# Substitutions in a minibinder against a YbaB/EbfC family protein

The target is a YbaB/EbfC family nucleoid-associated protein from Nonomuraea typhae.

Target sequence: MAAVTGGFLDALSGIQDEVAQVVGRGSGADGHVTVAFSESAGVHELVIGVQAMRLGSERLAEAVTVAVEEARQDLRQKVAALITESMGDVSRLEETIDRVSTKAEEALARSMRNATDLTDRL

Starting binder sequence: SLNALVDILIDTLKMVRKTEKGIKILERWIKEGILDPKTLKKAKKKLEKILEKYVKAAGELMKMIKKIMNS

All structures and binding effects described here are computed predictions, and none has been measured.

## Leu61 to Thr

The Leu61 to Thr variant is predicted to be a weaker binder than the starting design. Leu61, in the binder's second helix, rests against target Met112, which threonine only grazes. The shorter, more polar side chain probably covers the methionine less well.

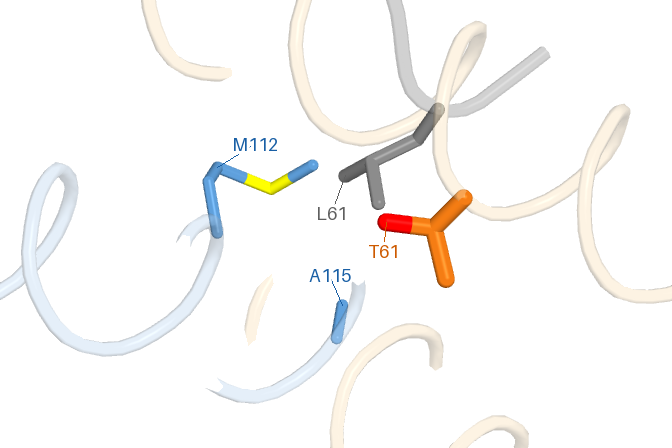
Leu61 to Thr beside Met112 and Ala115, with the old side chain gray, the new one orange and target residues blue. The close-ups each come from a single predicted structure, whose polar contacts are dashed; the text goes by what most predictions agree on, which may be fewer bonds.

## Met15 to Phe

The computed verdict on Met15 to Phe is essentially unchanged binding. In the binder's first helix, Met15 touches target Met1, Thr5 and Gly6. Phenylalanine keeps Thr5 and trades the others for Leu9 and Ala104, apparently an even exchange of nonpolar contacts. Met15 stays.

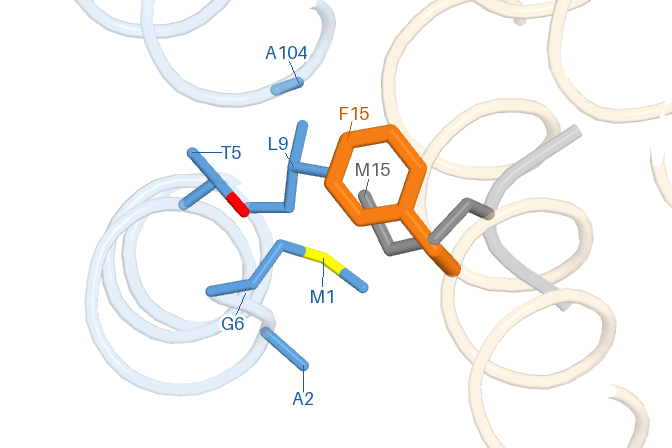
Met15 to Phe with target Met1, Thr5, Gly6, Leu9 and Ala104.

## Ile25 to Val and Leu61 to His

Following Ile25 to Val and Leu61 to His, the target is expected to be bound less well than by the starting design. Ile25, in the first helix, meets target Leu12 and Gln16, whereas valine reaches only Gln16. His61 still contacts target Met112 but is more polar than leucine, and binder Ala57 loses its hold on Leu108 and Met112. Either substitution could be responsible, and neither is kept.

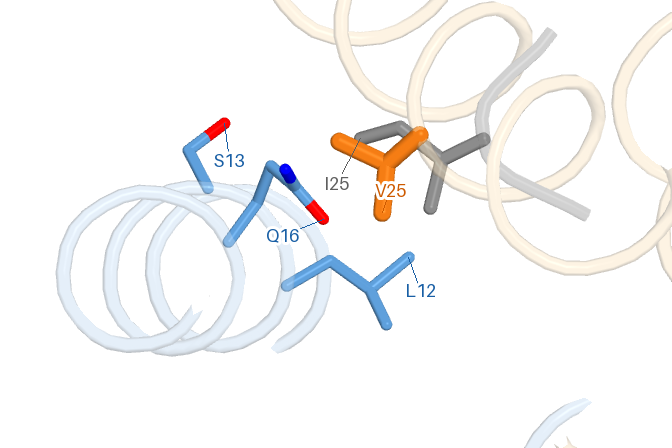
Ile25 to Val with target Leu12, Ser13 and Gln16.

## Ile34 to Val and Ile50 to Leu

For the variant with Ile34 to Val and Ile50 to Leu, predicted affinity rises. In the loop between the binder's helices, position 34 shifts from target Val79, Ala80 and Ile83 to Arg76 and Val79. Position 50, in the second helix, keeps Ser101 and Ala104. Binder Trp29 and Leu47 gain target Leu93 and Ile97, respectively, although Leu47 leaves Leu9 and binder Lys42 loses its salt bridge to Glu94. Hydrophobic repacking may explain the gain, which cannot be assigned to either substitution alone. This becomes the best design so far.

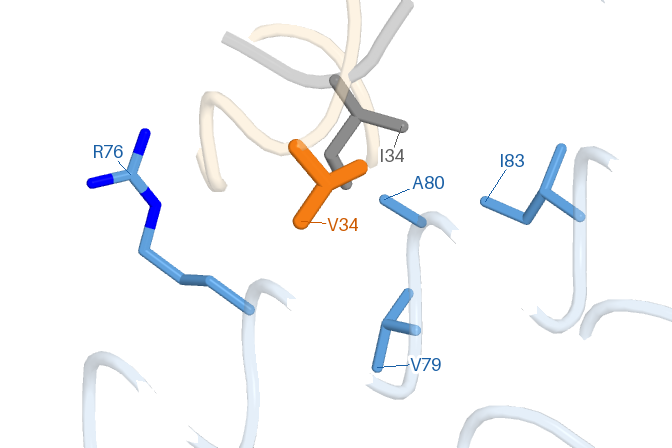
Ile34 to Val with target Arg76, Val79, Ala80 and Ile83.

## Lys46 to Glu

If the binder is given Lys46 to Glu, it is predicted to bind worse than the best design so far. Lys46, in the second helix, forms a salt bridge with target Asp98. Glutamate touches Ile97 but puts a negative charge near that aspartate, probably turning attraction into repulsion. Lysine is retained.

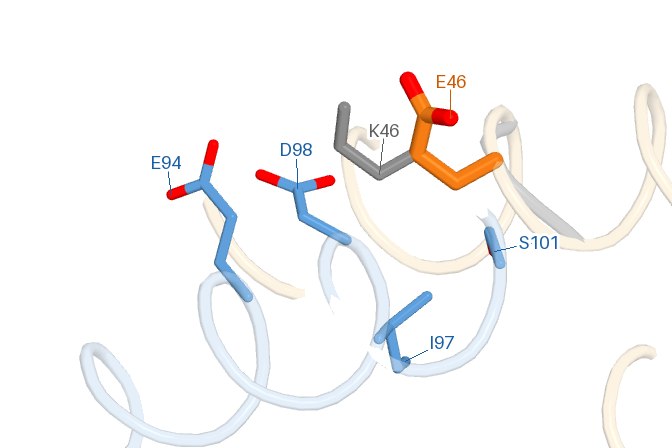
Lys46 to Glu with target Glu94, Ile97, Asp98 and Ser101.

## Leu35 to Gly and Tyr54 to Asn

The variant combining Leu35 to Gly and Tyr54 to Asn is modelled as a much weaker binder than the best design so far. Loop residue Leu35 covers target Ile83 and Val90, and Tyr54, in the second helix, lies against Leu108. Their replacements keep only marginal contact with Val90 and Leu108. Stripping two hydrophobic patches at once plausibly explains the large drop, though the share of each is unknown.

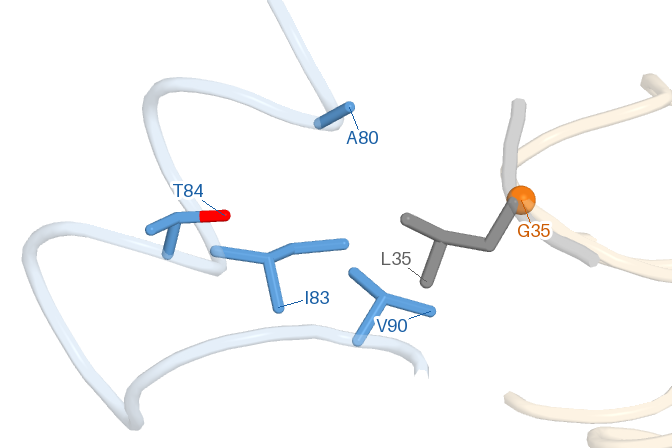
Leu35 to Gly with target Ala80, Ile83, Thr84 and Val90.

## Ala57 to Arg

The predicted verdict on Ala57 to Arg is reduced binding. Both side chains contact target Leu108 and Met112 from the second helix, so the local contacts do not explain the result. A bulky, charged residue may suit this nonpolar patch poorly when it gains no salt bridge. Alanine stays.

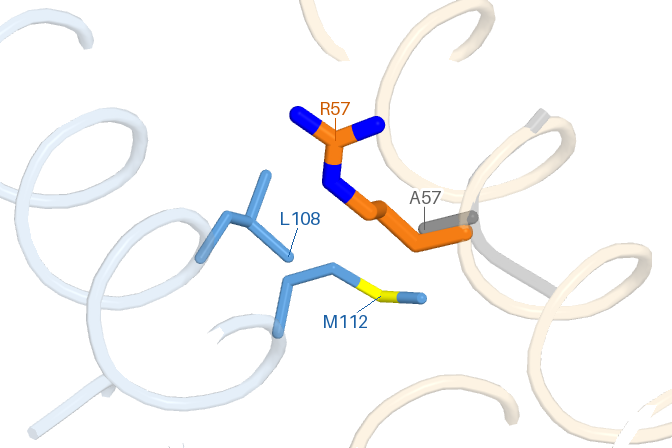
Ala57 to Arg with target Leu108 and Met112.

## Leu61 to Asn

Following Leu61 to Asn, the target is expected to be bound worse than by the best design so far. Asparagine only brushes target Met112 and Ala115, giving up leucine's closer contact with the methionine. Together with the threonine and histidine variants, this suggests that position 61 needs a hydrophobic side chain.

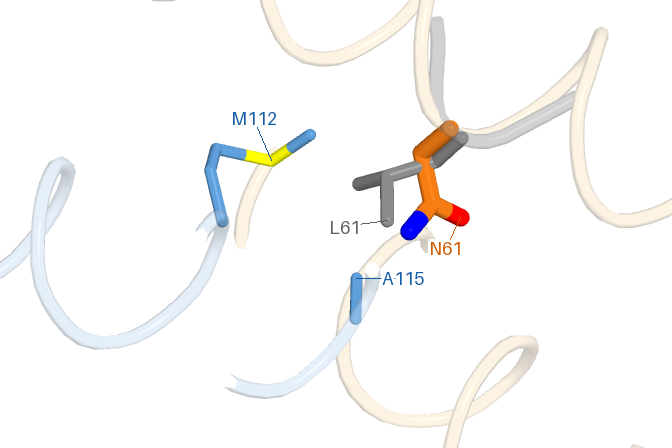
Leu61 to Asn with target Met112 and Ala115.

## Met64 to Gln

For the Met64 to Gln variant, computed affinity stays about level. Met64, late in the second helix, sits against target Ala115, while glutamine lightly touches Ala115, Thr116 and Thr119. This partly polar surface seems more tolerant than the patch facing binder Leu61. The substitution is not adopted.

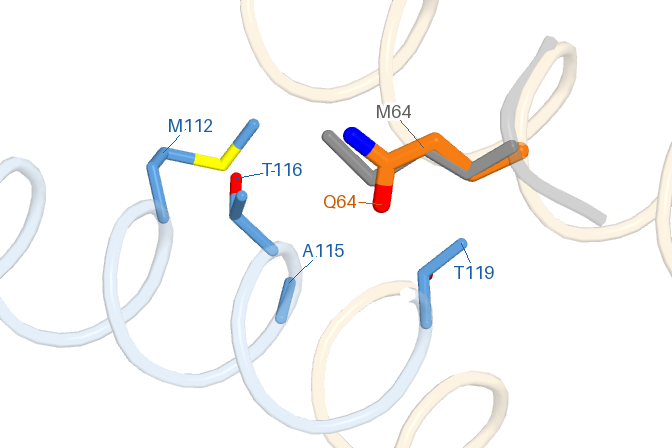
Met64 to Gln with target Met112, Ala115, Thr116 and Thr119.

## Leu5 to Val and Lys53 to Leu

Given Leu5 to Val and Lys53 to Leu, the binder is predicted to bind much as before. Near the start of the first helix, Val5 keeps target Leu118 but loses Ala115. In the second helix, Leu53 touches Glu105 without lysine's salt bridge. New contacts, including binder Leu47 with target Leu9 and binder Ile68 with target Thr119, may offset these losses. Neither substitution is carried forward.

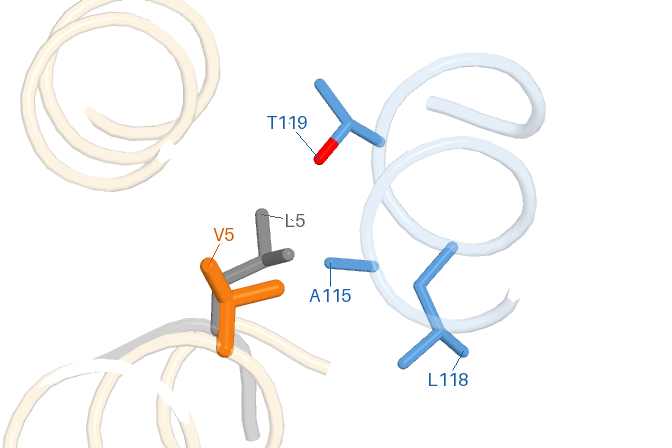
Leu5 to Val with target Ala115, Leu118 and Thr119.

## Ala43 to Leu

The Ala43 to Leu variant is predicted to bind about as well as the best design so far. From the second helix, leucine adds target Leu93 and Glu94 to alanine's contact with Ile97. However, binder Trp29 loses Leu93 and binder Leu47 loses Ile97, so the larger residue may simply take over surface already covered. Ala43 remains.

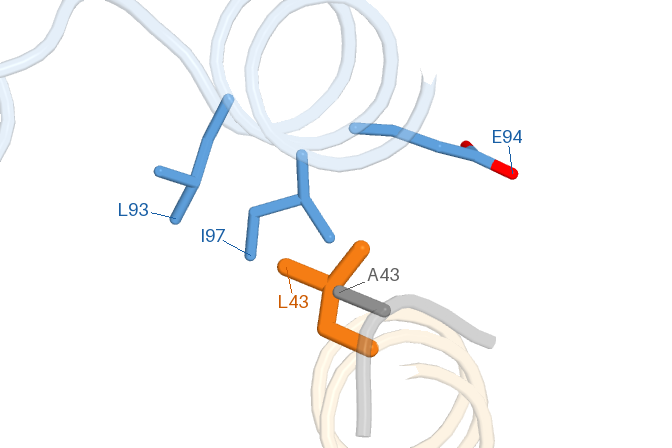
Ala43 to Leu with target Leu93, Glu94 and Ile97.

## Lys18 to Pro

The computed verdict on Lys18 to Pro is improved binding. Proline keeps lysine's contact with target Leu9 but gives up the salt bridge to Asp10, and binder Leu26 gains target Ile97. The contacts do not clearly explain the gain. Proline restricts the backbone and often bends helices, so it may alter how the first helix sits. This variant becomes the best design so far.

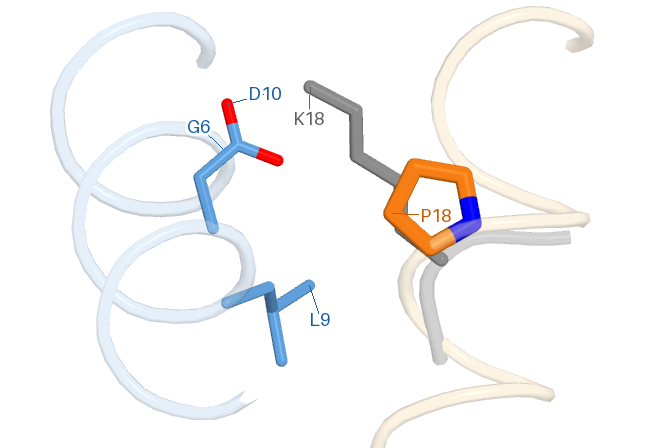
Lys18 to Pro with target Gly6, Leu9 and Asp10.

## Ala4 to Asn and Leu26 to Lys

Following Ala4 to Asn and Leu26 to Lys, predicted binding is far worse, and the binder cannot be placed reliably on the target. Both positions are in the first helix, where Ala4 skims target Leu118 and Leu26 contacts Ile97. A charge in leucine's nonpolar surroundings could disrupt the interface or the binder's fold, but an effect of Asn4 cannot be excluded. Both are discarded.

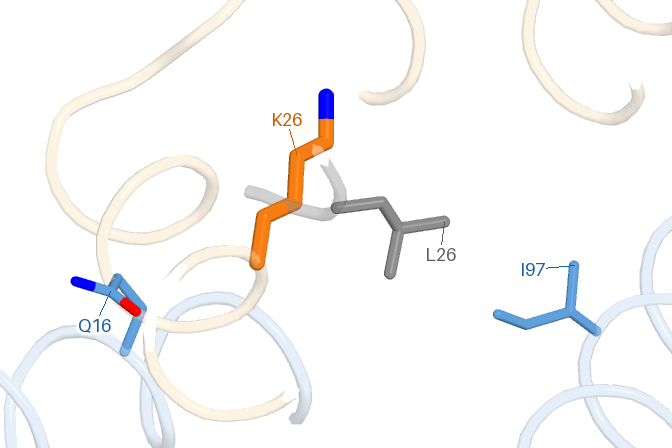
Leu26 to Lys, laid onto the earlier design's pose, with target Gln16 and Ile97.

## Leu5 to Phe and Ala43 to Asn

For the variant with Leu5 to Phe and Ala43 to Asn, predicted affinity falls sharply, again without a dependable model of the complex. Beforehand, Leu5 contacts target Ala115, and Ala43 contacts Glu94 and Ile97. The ring might crowd the first site, or the polar amide might be poorly accommodated beside Ile97. The two effects cannot be separated.

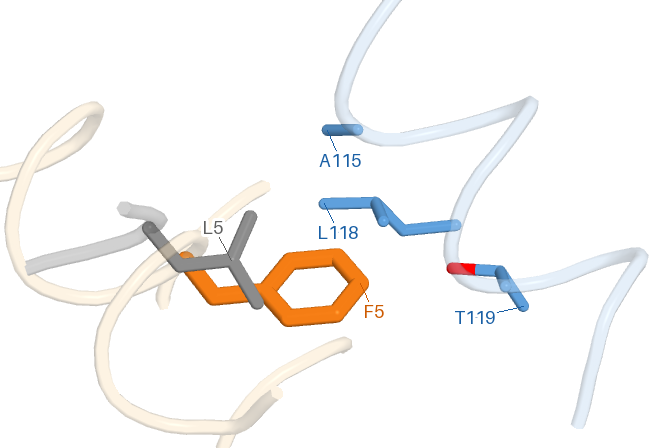
Leu5 to Phe with target Ala115, Leu118 and Thr119.

## Ala43 to Ser and Leu50 to Tyr

If the binder is given Ala43 to Ser and Leu50 to Tyr, it is expected to bind far worse than the best design so far. Ser43 keeps target Ile97 but loses Glu94. Tyr50 keeps Ala104 and reaches Thr5 instead of Ser101. Tyrosine may be too bulky here, although both variants with a polar residue at position 43 fare badly, so serine may contribute.

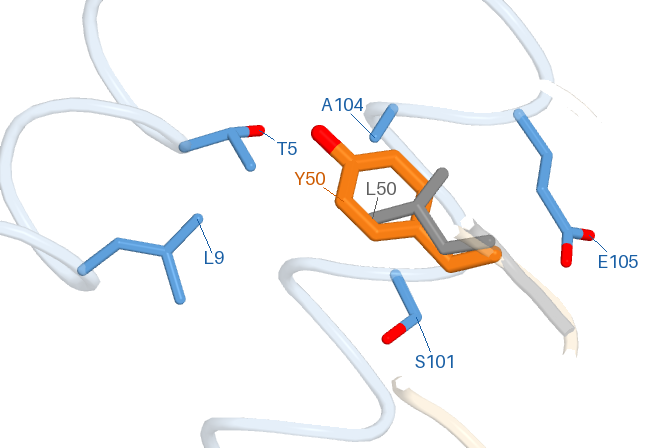
Leu50 to Tyr with target Thr5, Leu9, Ser101, Ala104 and Glu105.

## Glu32 to Leu

The Glu32 to Leu variant is predicted to be a stronger binder than the best design so far. Glu32, at the end of the first helix, lies close to the like charge of target Glu39. Leucine rests against that glutamate instead, and the backbones of binder Leu32 and Gly33 hydrogen-bond to target Arg76. Relief of repulsion probably lets this corner settle against the target. The substitution is carried forward.

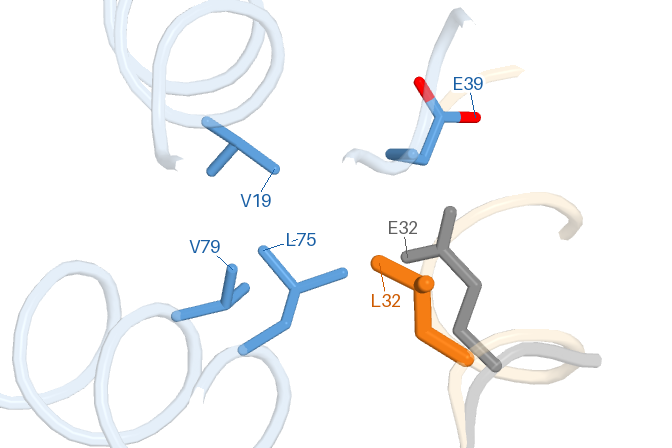
Glu32 to Leu with target Val19, Glu39, Leu75 and Val79.

## Val34 to Tyr

The predicted verdict on Val34 to Tyr is largely unchanged binding. Tyrosine keeps target Arg76 and Val79, loses Ala80, reaches Val19 and hydrogen-bonds to Glu39. Meanwhile, binder Leu26, Trp29 and Gly33 lose their respective links to target Ile97, Leu93 and Arg76, which may cancel the benefit. Valine is retained.

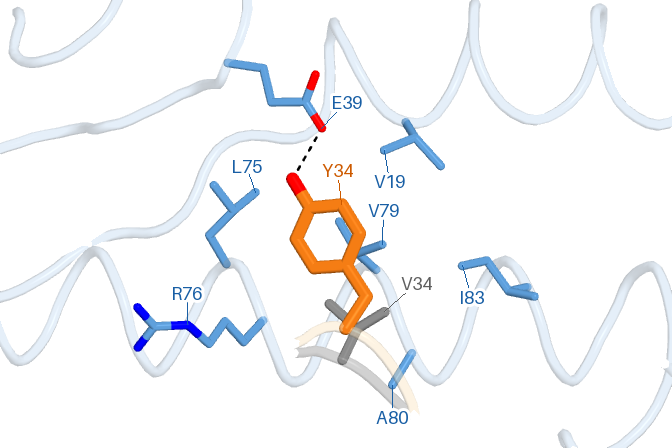
Val34 to Tyr with target Val19, Glu39, Arg76, Val79 and Ala80.

## The final design

The best design overall carries Lys18 to Pro, Glu32 to Leu, Ile34 to Val and Ile50 to Leu. It is predicted to bind far better than the starting design, with a confidently modelled interface.

Final binder sequence: SLNALVDILIDTLKMVRPTEKGIKILERWIKLGVLDPKTLKKAKKKLEKLLEKYVKAAGELMKMIKKIMNS

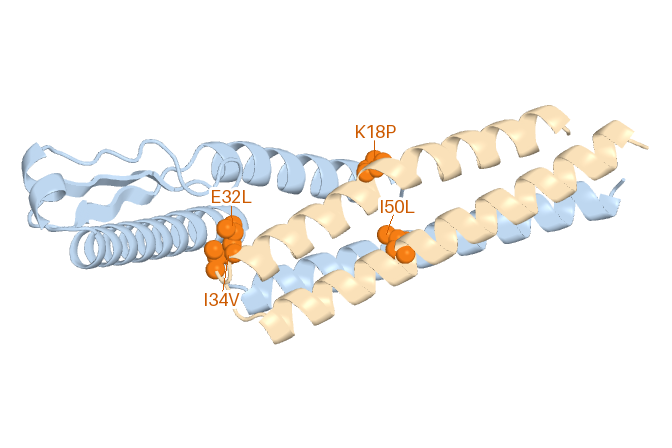
The final complex, with the target pale blue, the binder pale orange and side chains that differ from the start as orange spheres.

## What this target wants from a binder

The predictions favor hydrophobic coverage along the target's helices. Binder Trp29, never varied, contacts target Leu12, Ile15, Ile83 and Leu93 and hydrogen-bonds to Gln16. Single substitutions support Leu61 against Met112 and a small Ala57 against Leu108 and Met112. Paired substitutions suggest, less firmly, keeping Ile25, Leu26, Leu35 and Tyr54, a nonpolar residue at position 43, and leucine at position 50, facing target Ser101 and Ala104.

Near the target's acidic residues, the predictions favor a positive Lys46 opposite Asp98 and an uncharged Leu32 beside Glu39. Other salt bridges appear dispensable, including the one given up for Pro18, which is favored for unclear reasons. Binder positions 15, 34 and 64 tolerate the alternatives tried, and extra contacts bring no predicted gain when neighbors lose theirs. The main things to avoid are negative charges near target Asp98 and Glu39, and polar or charged replacements on the hydrophobic patches, especially around Leu108 and Met112.